Client: How can an antibody grip a site where exposed hydrophobic side chains lie among so many charges? Mine is on a BrnT family toxin from an Anaerolineales bacterium.

Target: MEFEWDEQKAQGNILKHRIHFRQVIPAFFDPFRLEYADPEQSEERIRLIGQVQGRIVFVVYTWRGDAVRIISARKATKDEREKYNAG

Starting design: VH: QVQLVQSGAEVKKPGASVKVSCKASGYLFLVRLIHWVRQAPGQGLEWMGRIIVVVGITKYAPRLQDRVTMTRDTSTSTVYMELSSLRSEDTAVYYCASSWEGEYYWGQGTTVTVSS VL: DVVMTQSPLSLPVTLGQPASISCKSSQSLVDSNGRNYLNWFQQRPGQSPRRLIYQASIRVPGVPDRFSGSGSGTDFTLKISRVEAEDVGVYYCLQDFYDPKLFGQGTRLEIK

Structure prediction before any mutation:
């Protein structure tokens, strides 16, 4: 599975959320991750709630060709962690 | 290894519908996108659309958008492509395909013949 | 829609000789990061297609190094440095930058 992103957005994500997009790649392989459509922004965008080394992250991504294009990444909110834990 | 197994050949009359299945096995949690591609006899490849398996989001080729529907059943790791209002021009081999680590894994193909 | 044009459509080649296939897009396939969304597929007789090259020039693991891709923007080339008997088949380019995804018409490679 290939990952890509806009480098300027990745730098902005570090400044805003203190997370580099590369750091959330393991969440895409979390067997307990939740994924669902992002109806408020675009039907082509997908929201992912997954775990990286005990931390729950929230990731927005899309498909570009065969690659996963990461759009934003942050720590999960309380409600998002509750969704993750409820299954 | 990812393996895609499609349903068997079908013969249809004009105006009917066909529904082809594509079951993923192997590393099922890694199968994310399923493309459908068809090939009429002696012709090239035509992309029909794709489905994002876990969320069911589809995108269709504009030429086929009015007649094609792609769905999935995550409990059986199966996707479906249904083509309605069949015409003789829809006679083709229908493939499902998924990418994994830079490679494309293709189903064995399903022959659909539309004749009166 | 984007138009993909391959040439030649038929390519007879002597074993051991080089082969070159052109694919042209009516619109640029390069993004702001310099990635070219152009793929090359091979379909051997009676088989499903397989991908040889992605992002215009990156060889899929396991594809022989006699296959190479080049080009950017609108003009792309697949080269086979020395054609072998197993290379017989039809070669397709595919753009996956715009919707719909579009294949070229195909190039039939045959041994003379």
């Amino acid at each position: 599975m290939e990952f890509e992103w806009d480098e300027q957005k990745a730098q902005g994500n570090i400044l805003k959320h203190r997370i580099h997009f590369r750091q959330v790649i393991p969440a895409f392989f979390d067997p307990f991750r939740l994924e669902y459509a992002d109806p408020e922004q675009s039907e082509e965008r997908i929201r992912l709630i997954g775990q990286v080394q005990g931390r729950i992250v929230f990731v927005v991504y899309t498909w570009r060709g065969d690659a996963v294009r990461i759009i934003s990444a942050r720590k999960a909110t309380k409600d998002e962690r509750e969704k993750y834990n409820a299954g | 290894q990812v393996q895609l197994v499609q349903s068997g050949a079908e013969v249809k009359k004009p105006g009917a519908s066909v529904k082809v299945s594509c079951k993923a096995s192997g590393y099922l949690f890694l199968v994310r996108l399923i493309h459908w591609v068809r090939q009429a006899p002696g012709q090239g490849l035509e992309w029909m659309g794709r489905i994002i398996v876990v969320v069911g989001i589809t995108k269709y080729a504009p030429r086929l958008q009015d007649r094609v529907t792609m769905t999935r059943d995550t409990s059986t790791s199966t996707v479906y492509m249904e083509l309605s209002s069949l015409r003789s021009e829809d006679t083709a081999v229908y493939y499902c395909a998924s990418s994994w680590e830079g490679e494309y894994y293709w189903g064995q193909g399903t022959t659909v013949t539309v004749s009166s | 829609d984007v138009v993909m044009t391959q040439s030649p459509l038929s390519l007879p080649v002597t074993l051991g000789q080089p082969a070159s296939i052109s694919c042209k897009s009516s619109q640029s396939l390069v993004d702001s990061n310099g990635r070219n969304y152009l793929n090359w597929f091979q379909q051997r007789p009676g088989q499903s297609p397989r991908r040889l090259i992605y992002q215009a020039s990156i060889r899929v693991p396991g594809v022989p190094d006699r296959f190479s891709g080049s080009g950017s923007g609108t003009d792309f080339t697949l080269k086979i440095s020395r054609v072998e008997a197993e290379d017989v088949g039809v070669y397709y380019c595919l753009q996956d930058f715009y919707d719909p995804k579009l294949f070229g018409q195909g190039t039939r490679l045959e041994i003379k």

Consultant: Nonpolar surface needs covering without stranding charges away from water. The structures here are modelled, and their binding effects computed rather than measured. Numbering is sequential along each chain.

Client: The first trial is heavy-chain L33→M/light-chain Y37→K. The leucine, in CDR-H1, rests on target W63; the tyrosine, in CDR-L1, hydrogen-bonds to target E4 and touches R64.

Consultant: This is predicted to diminish binding. Methionine still meets W63, while lysine pairs with target E2 instead. That salt bridge may not repay the lost contacts.

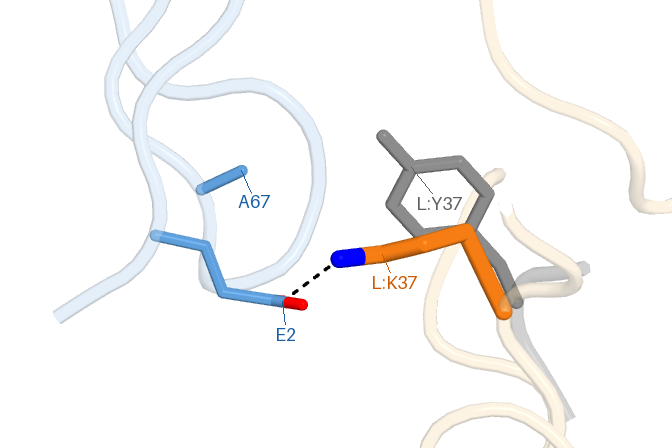
Light-chain Y37→K near target E2 and A67, with the old binder overlaid on the new pose (old side chain gray, new orange, target blue). Throughout, dashed lines are the polar contacts of just the one model drawn; the text counts only contacts that most of the models share.

Client: What about heavy-chain E101→D/light-chain D96→T? The glutamate grazes target M1; the aspartate, in CDR-L3, lies against target G65, near negatively charged D66.

Consultant: Predicted binding holds steady. The shorter acid still grazes M1, and threonine contacts D66. Removing the like charge brings no evident reward.

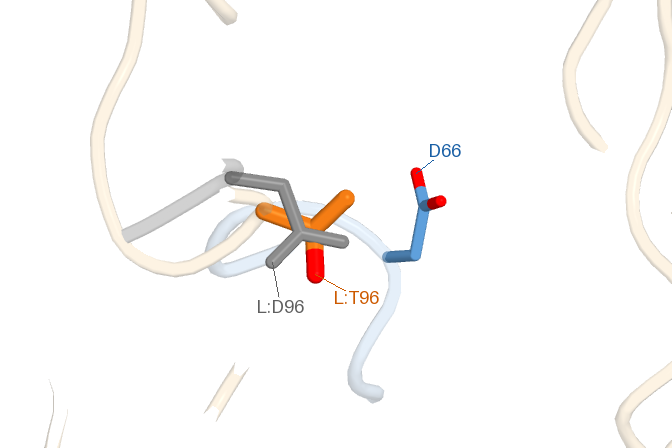
Light-chain D96→T near target D66, with the old binder overlaid on the new pose.

Client: Heavy-chain V54→S/light-chain K101→R? The CDR-H2 valine touches target E35; the CDR-L3 lysine has no consistent partner.

Consultant: Together they are predicted to boost binding, and both enter the working design. Serine hydrogen-bonds to E35. Arginine, with its broad donor group, bonds to target G65's backbone and pairs with D66. Either could explain the gain.

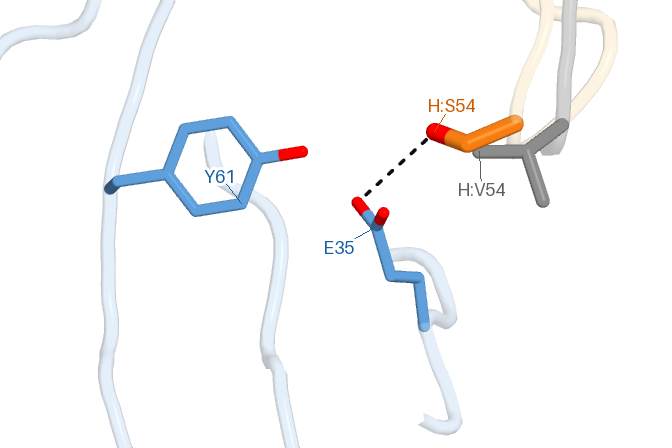
Heavy-chain V54→S near target E35 and Y61.

Client: Light-chain Y37→W/D96→L? These contact target E4 and R64, and G65, respectively.

Consultant: The pair is expected to diminish binding. Tryptophan meets target A67 instead; leucine touches D66 and bonds backbone-to-backbone with G65. Bulky nonpolar groups may suit this charged region poorly.

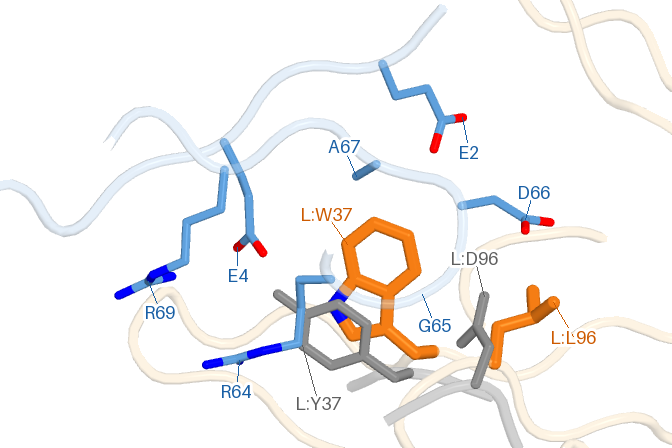
Light-chain Y37→W/D96→L amid target E2, E4, R64, G65, D66, A67 and R69.

Client: Light-chain S32→K/Y37→N? The CDR-L1 serine has no steady contact, while the tyrosine again starts on target E4 and R64.

Consultant: Little change is predicted. Asparagine loses those contacts; lysine pairs with target D6, though near positive R69. Either the tyrosine is dispensable or the new bridge compensates.

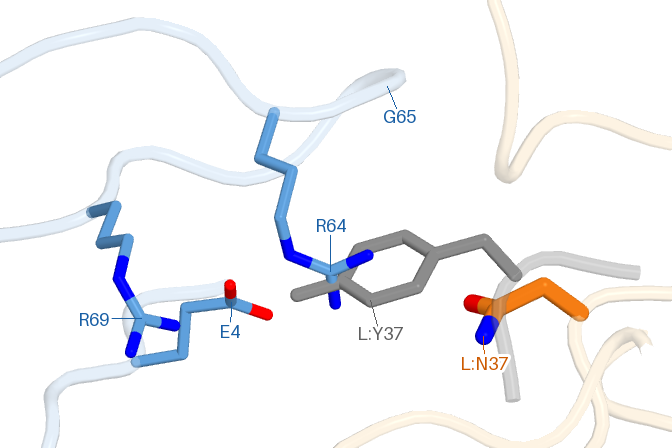
Light-chain Y37→N near target E4, R64, G65 and R69.

Client: Heavy-chain L33→F/light-chain Y54→F? The leucine covers target W63, and the framework tyrosine hydrogen-bonds to target E2.

Consultant: The model has this diminishing binding. The heavy-chain ring still meets W63, but neighboring heavy-chain H35 loses its bond to target D66, possibly through crowding. The light-chain ring, lacking a hydroxyl, only brushes E2.

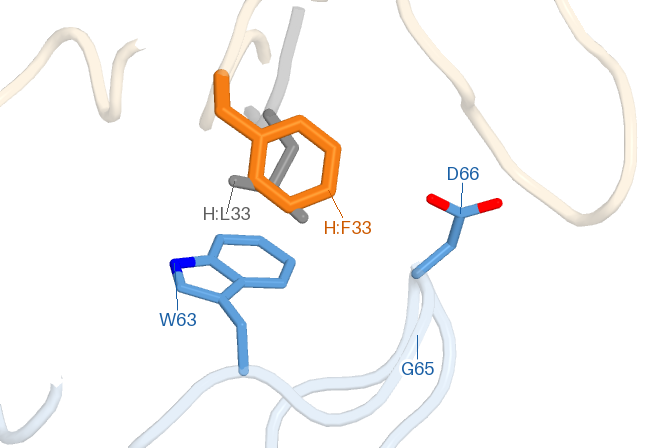
Heavy-chain L33→F near target W63, G65 and D66.

Client: Heavy-chain S54→T/light-chain D31→E? The serine bonds to target E35; the CDR-L1 aspartate sits near like-charged target E4.

Consultant: Binding is predicted to stay level. Threonine touches E35 without the hydrogen bond, while the longer glutamate pairs with target R64. Loss and gain may cancel.

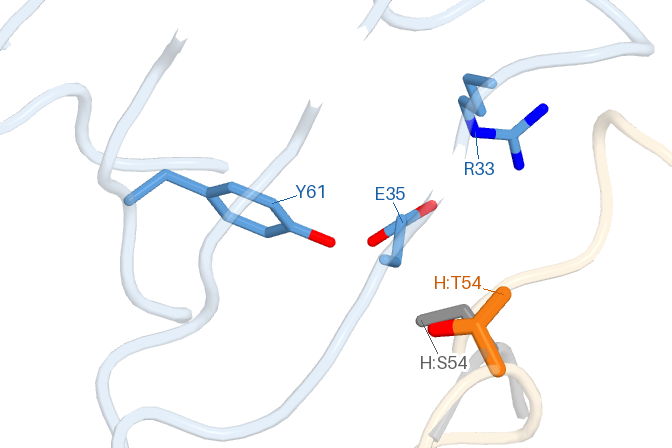
Heavy-chain S54→T near target R33, E35 and Y61.

Client: Light-chain S32→T/F97→Y? The serine lacks a partner, and the CDR-L3 phenylalanine leans on target R64.

Consultant: The prediction hardly moves. Neither replacement keeps a steady contact, suggesting that the ring's contribution is small.

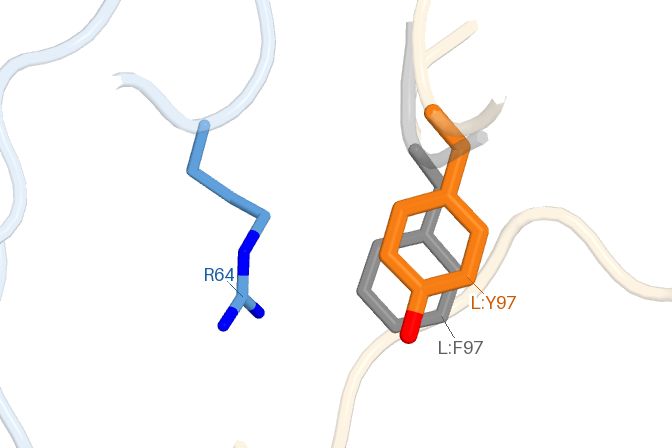
Light-chain F97→Y near target R64.

Client: Heavy-chain Y104→W/light-chain R35→N? The CDR-H3 tyrosine touches target D66; the CDR-L1 arginine forms a salt bridge with target E4.

Consultant: Expected binding is much the same. Tryptophan hydrogen-bonds to D66, while asparagine scarcely reaches E4. The new bond may offset the bridge, or the bridge may matter little.

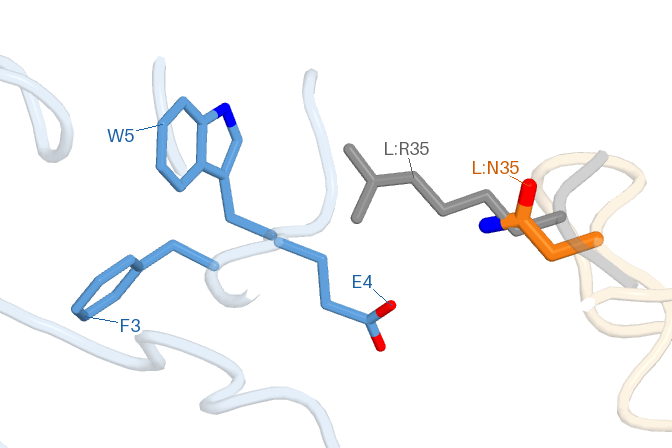
Light-chain R35→N near target F3, E4 and W5.

Client: Light-chain R35→I/Y54→L? The old residues engage target E4 and E2, respectively.

Consultant: No real shift is predicted, although both replacements merely skim those glutamates. These polar contacts seem expendable, perhaps because water competes for them. That makes heavy-chain L33→F the likelier cause of the earlier loss.

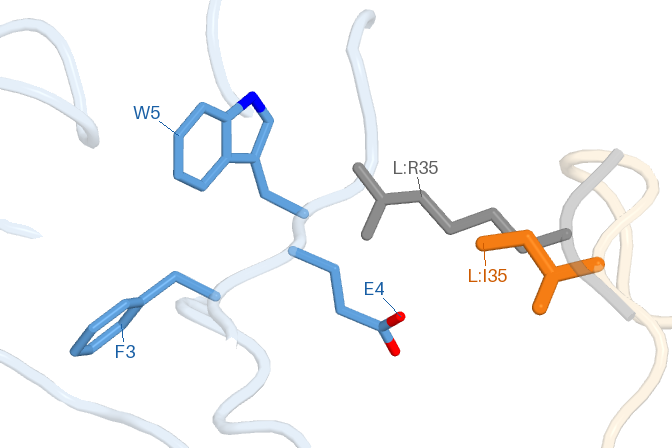
Light-chain R35→I near target F3, E4 and W5.

Client: Heavy-chain V55→L/light-chain R101→Q? The CDR-H2 valine nestles against target E35, Y36 and I46; the arginine holds target G65 and D66.

Consultant: These edits diminish predicted binding. Leucine keeps the same neighbors, but neutral glutamine gives up the backbone bond and salt bridge. That seems the likelier cost, though leucine's shape could contribute.

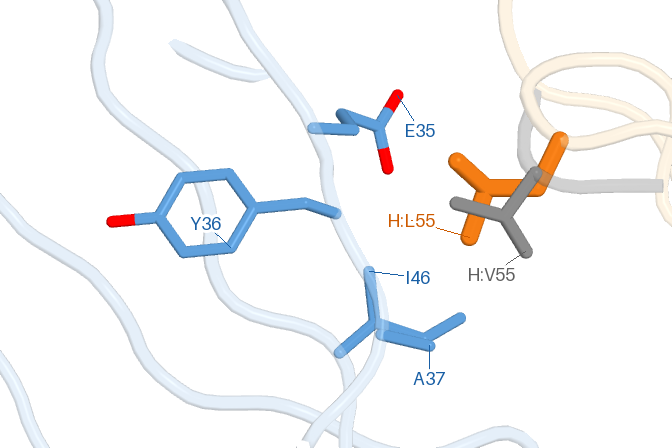
Heavy-chain V55→L near target E35, Y36, A37 and I46.

Client: Heavy-chain R32→L/S99→A? The CDR-H1 arginine now only grazes target W63, and the CDR-H3 serine touches target D66.

Consultant: Here the prediction is a boost to binding, so both are kept. The contacts remain essentially the same and don't explain the gain.

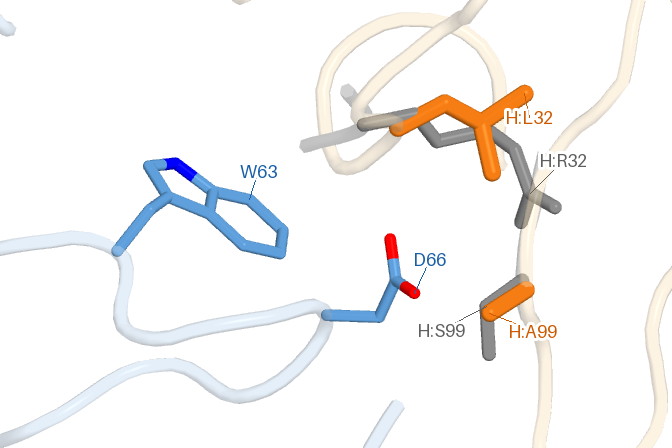
Heavy-chain R32→L/S99→A near target W63 and D66.

Client: Heavy-chain I57→L/light-chain N33→D? The CDR-H2 isoleucine brushes target A37; the CDR-L1 asparagine bonds to target W5's backbone.

Consultant: The combination is expected to boost binding and joins the working design. Leucine settles against A37. Aspartate trades the backbone bond for a bridge to target R69, despite nearby D6, and light-chain D31 now pairs with target R64. Closer packing and charge matching may both help.

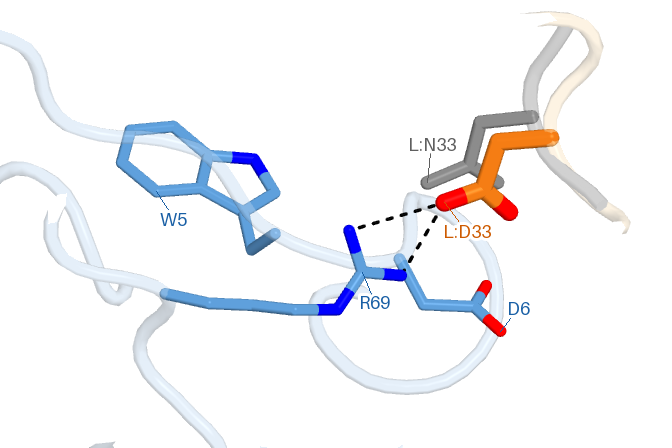
Light-chain N33→D near target W5, D6 and R69.

Client: Heavy-chain I52→D/G102→S? The CDR-H2 isoleucine spans target I46 and W63; the CDR-H3 glycine's backbone bonds to target E2.

Consultant: This is predicted to diminish binding sharply. Aspartate hydrogen-bonds to W63 but leaves I46, and serine loses E2. Putting charge on a hydrophobic patch is probably costly, and the loop may need glycine's flexibility.

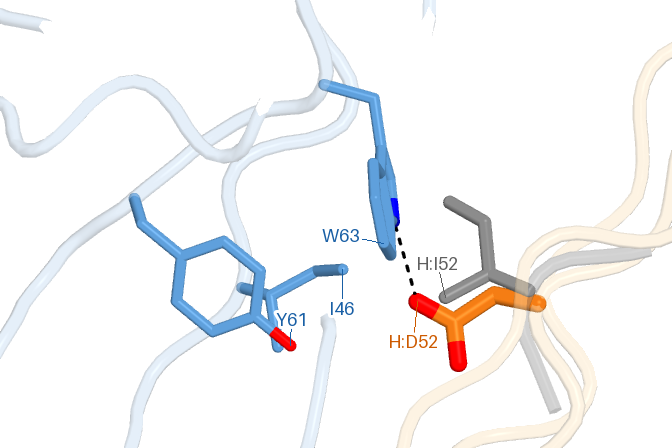
Heavy-chain I52→D near target I46, Y61 and W63.

Client: Heavy-chain S54→A/light-chain D96→H? The serine bonds to target E35, and the aspartate adjoins target G65 and D66.

Consultant: Modelled binding is greatly diminished. Alanine cannot make the hydrogen bond, histidine still touches G65, and heavy-chain links to target E44 and E2 disappear. Threonine was tolerated at each position in other pairings, so histidine's bulk may matter more than the missing bond.

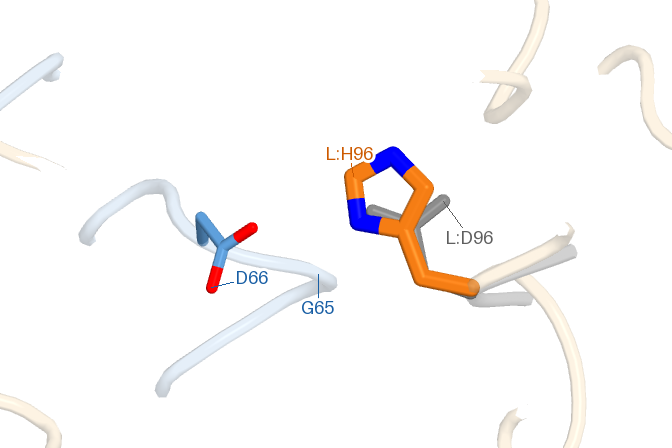
Light-chain D96→H near target G65 and D66.

Client: Heavy-chain V55→T/light-chain R35→N? The valine contacts target E35, Y36 and I46; the arginine pairs with target E4, near R69.

Consultant: The pair is predicted to diminish binding substantially. Threonine loses Y36, asparagine hardly reaches E4, and heavy-chain K59 loses its bridge to target E44. Since R35→N was tolerated earlier, albeit in another background, suspicion falls on threonine's hydroxyl replacing a packing methyl.

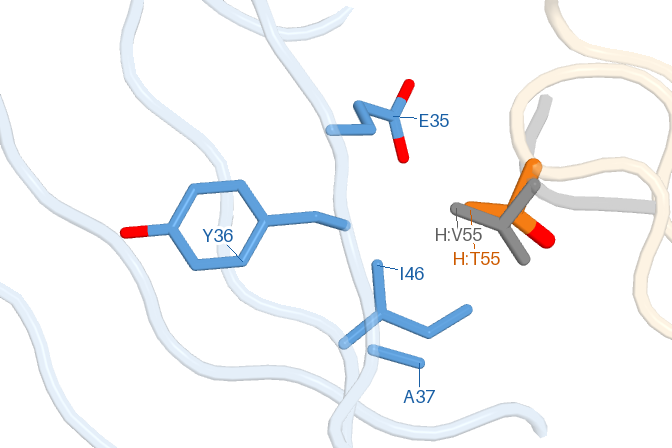
Heavy-chain V55→T near target E35, Y36, A37 and I46.

Client: Which design comes out best overall?

Consultant: The one carrying heavy-chain R32→L/V54→S/I57→L/S99→A and light-chain N33→D/K101→R. It is predicted to bind far better than the start, with a confidently modelled interface.

Final design: VH: QVQLVQSGAEVKKPGASVKVSCKASGYLFLVLLIHWVRQAPGQGLEWMGRIIVSVGLTKYAPRLQDRVTMTRDTSTSTVYMELSSLRSEDTAVYYCASAWEGEYYWGQGTTVTVSS VL: DVVMTQSPLSLPVTLGQPASISCKSSQSLVDSDGRNYLNWFQQRPGQSPRRLIYQASIRVPGVPDRFSGSGSGTDFTLKISRVEAEDVGVYYCLQDFYDPRLFGQGTRLEIK

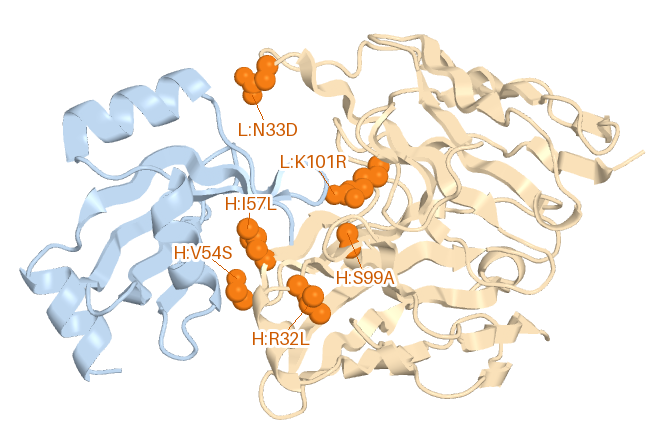
The final complex, target pale blue and binder pale orange, with side chains that differ from the start as orange spheres.

Client: So what does this target want?

Consultant: The predictions favor aliphatic cover over target Y36, A37, I46 and W63, supplied by heavy-chain L33, I52, V55 and L57. Around it they favor matched polar partners: a small hydroxyl at heavy-chain 54 beside target E35, light-chain R101 at target G65 and D66, and light-chain D31 and D33 facing target R64 and R69. Light-chain R35 and Y54 look more negotiable.

They disfavor polar groups at heavy-chain 52 and 55, larger side chains at heavy-chain 33 and light-chain 96, lysine or tryptophan at light-chain 37, and replacing heavy-chain G102. Because every edit came paired, each of these preferences remains an inference.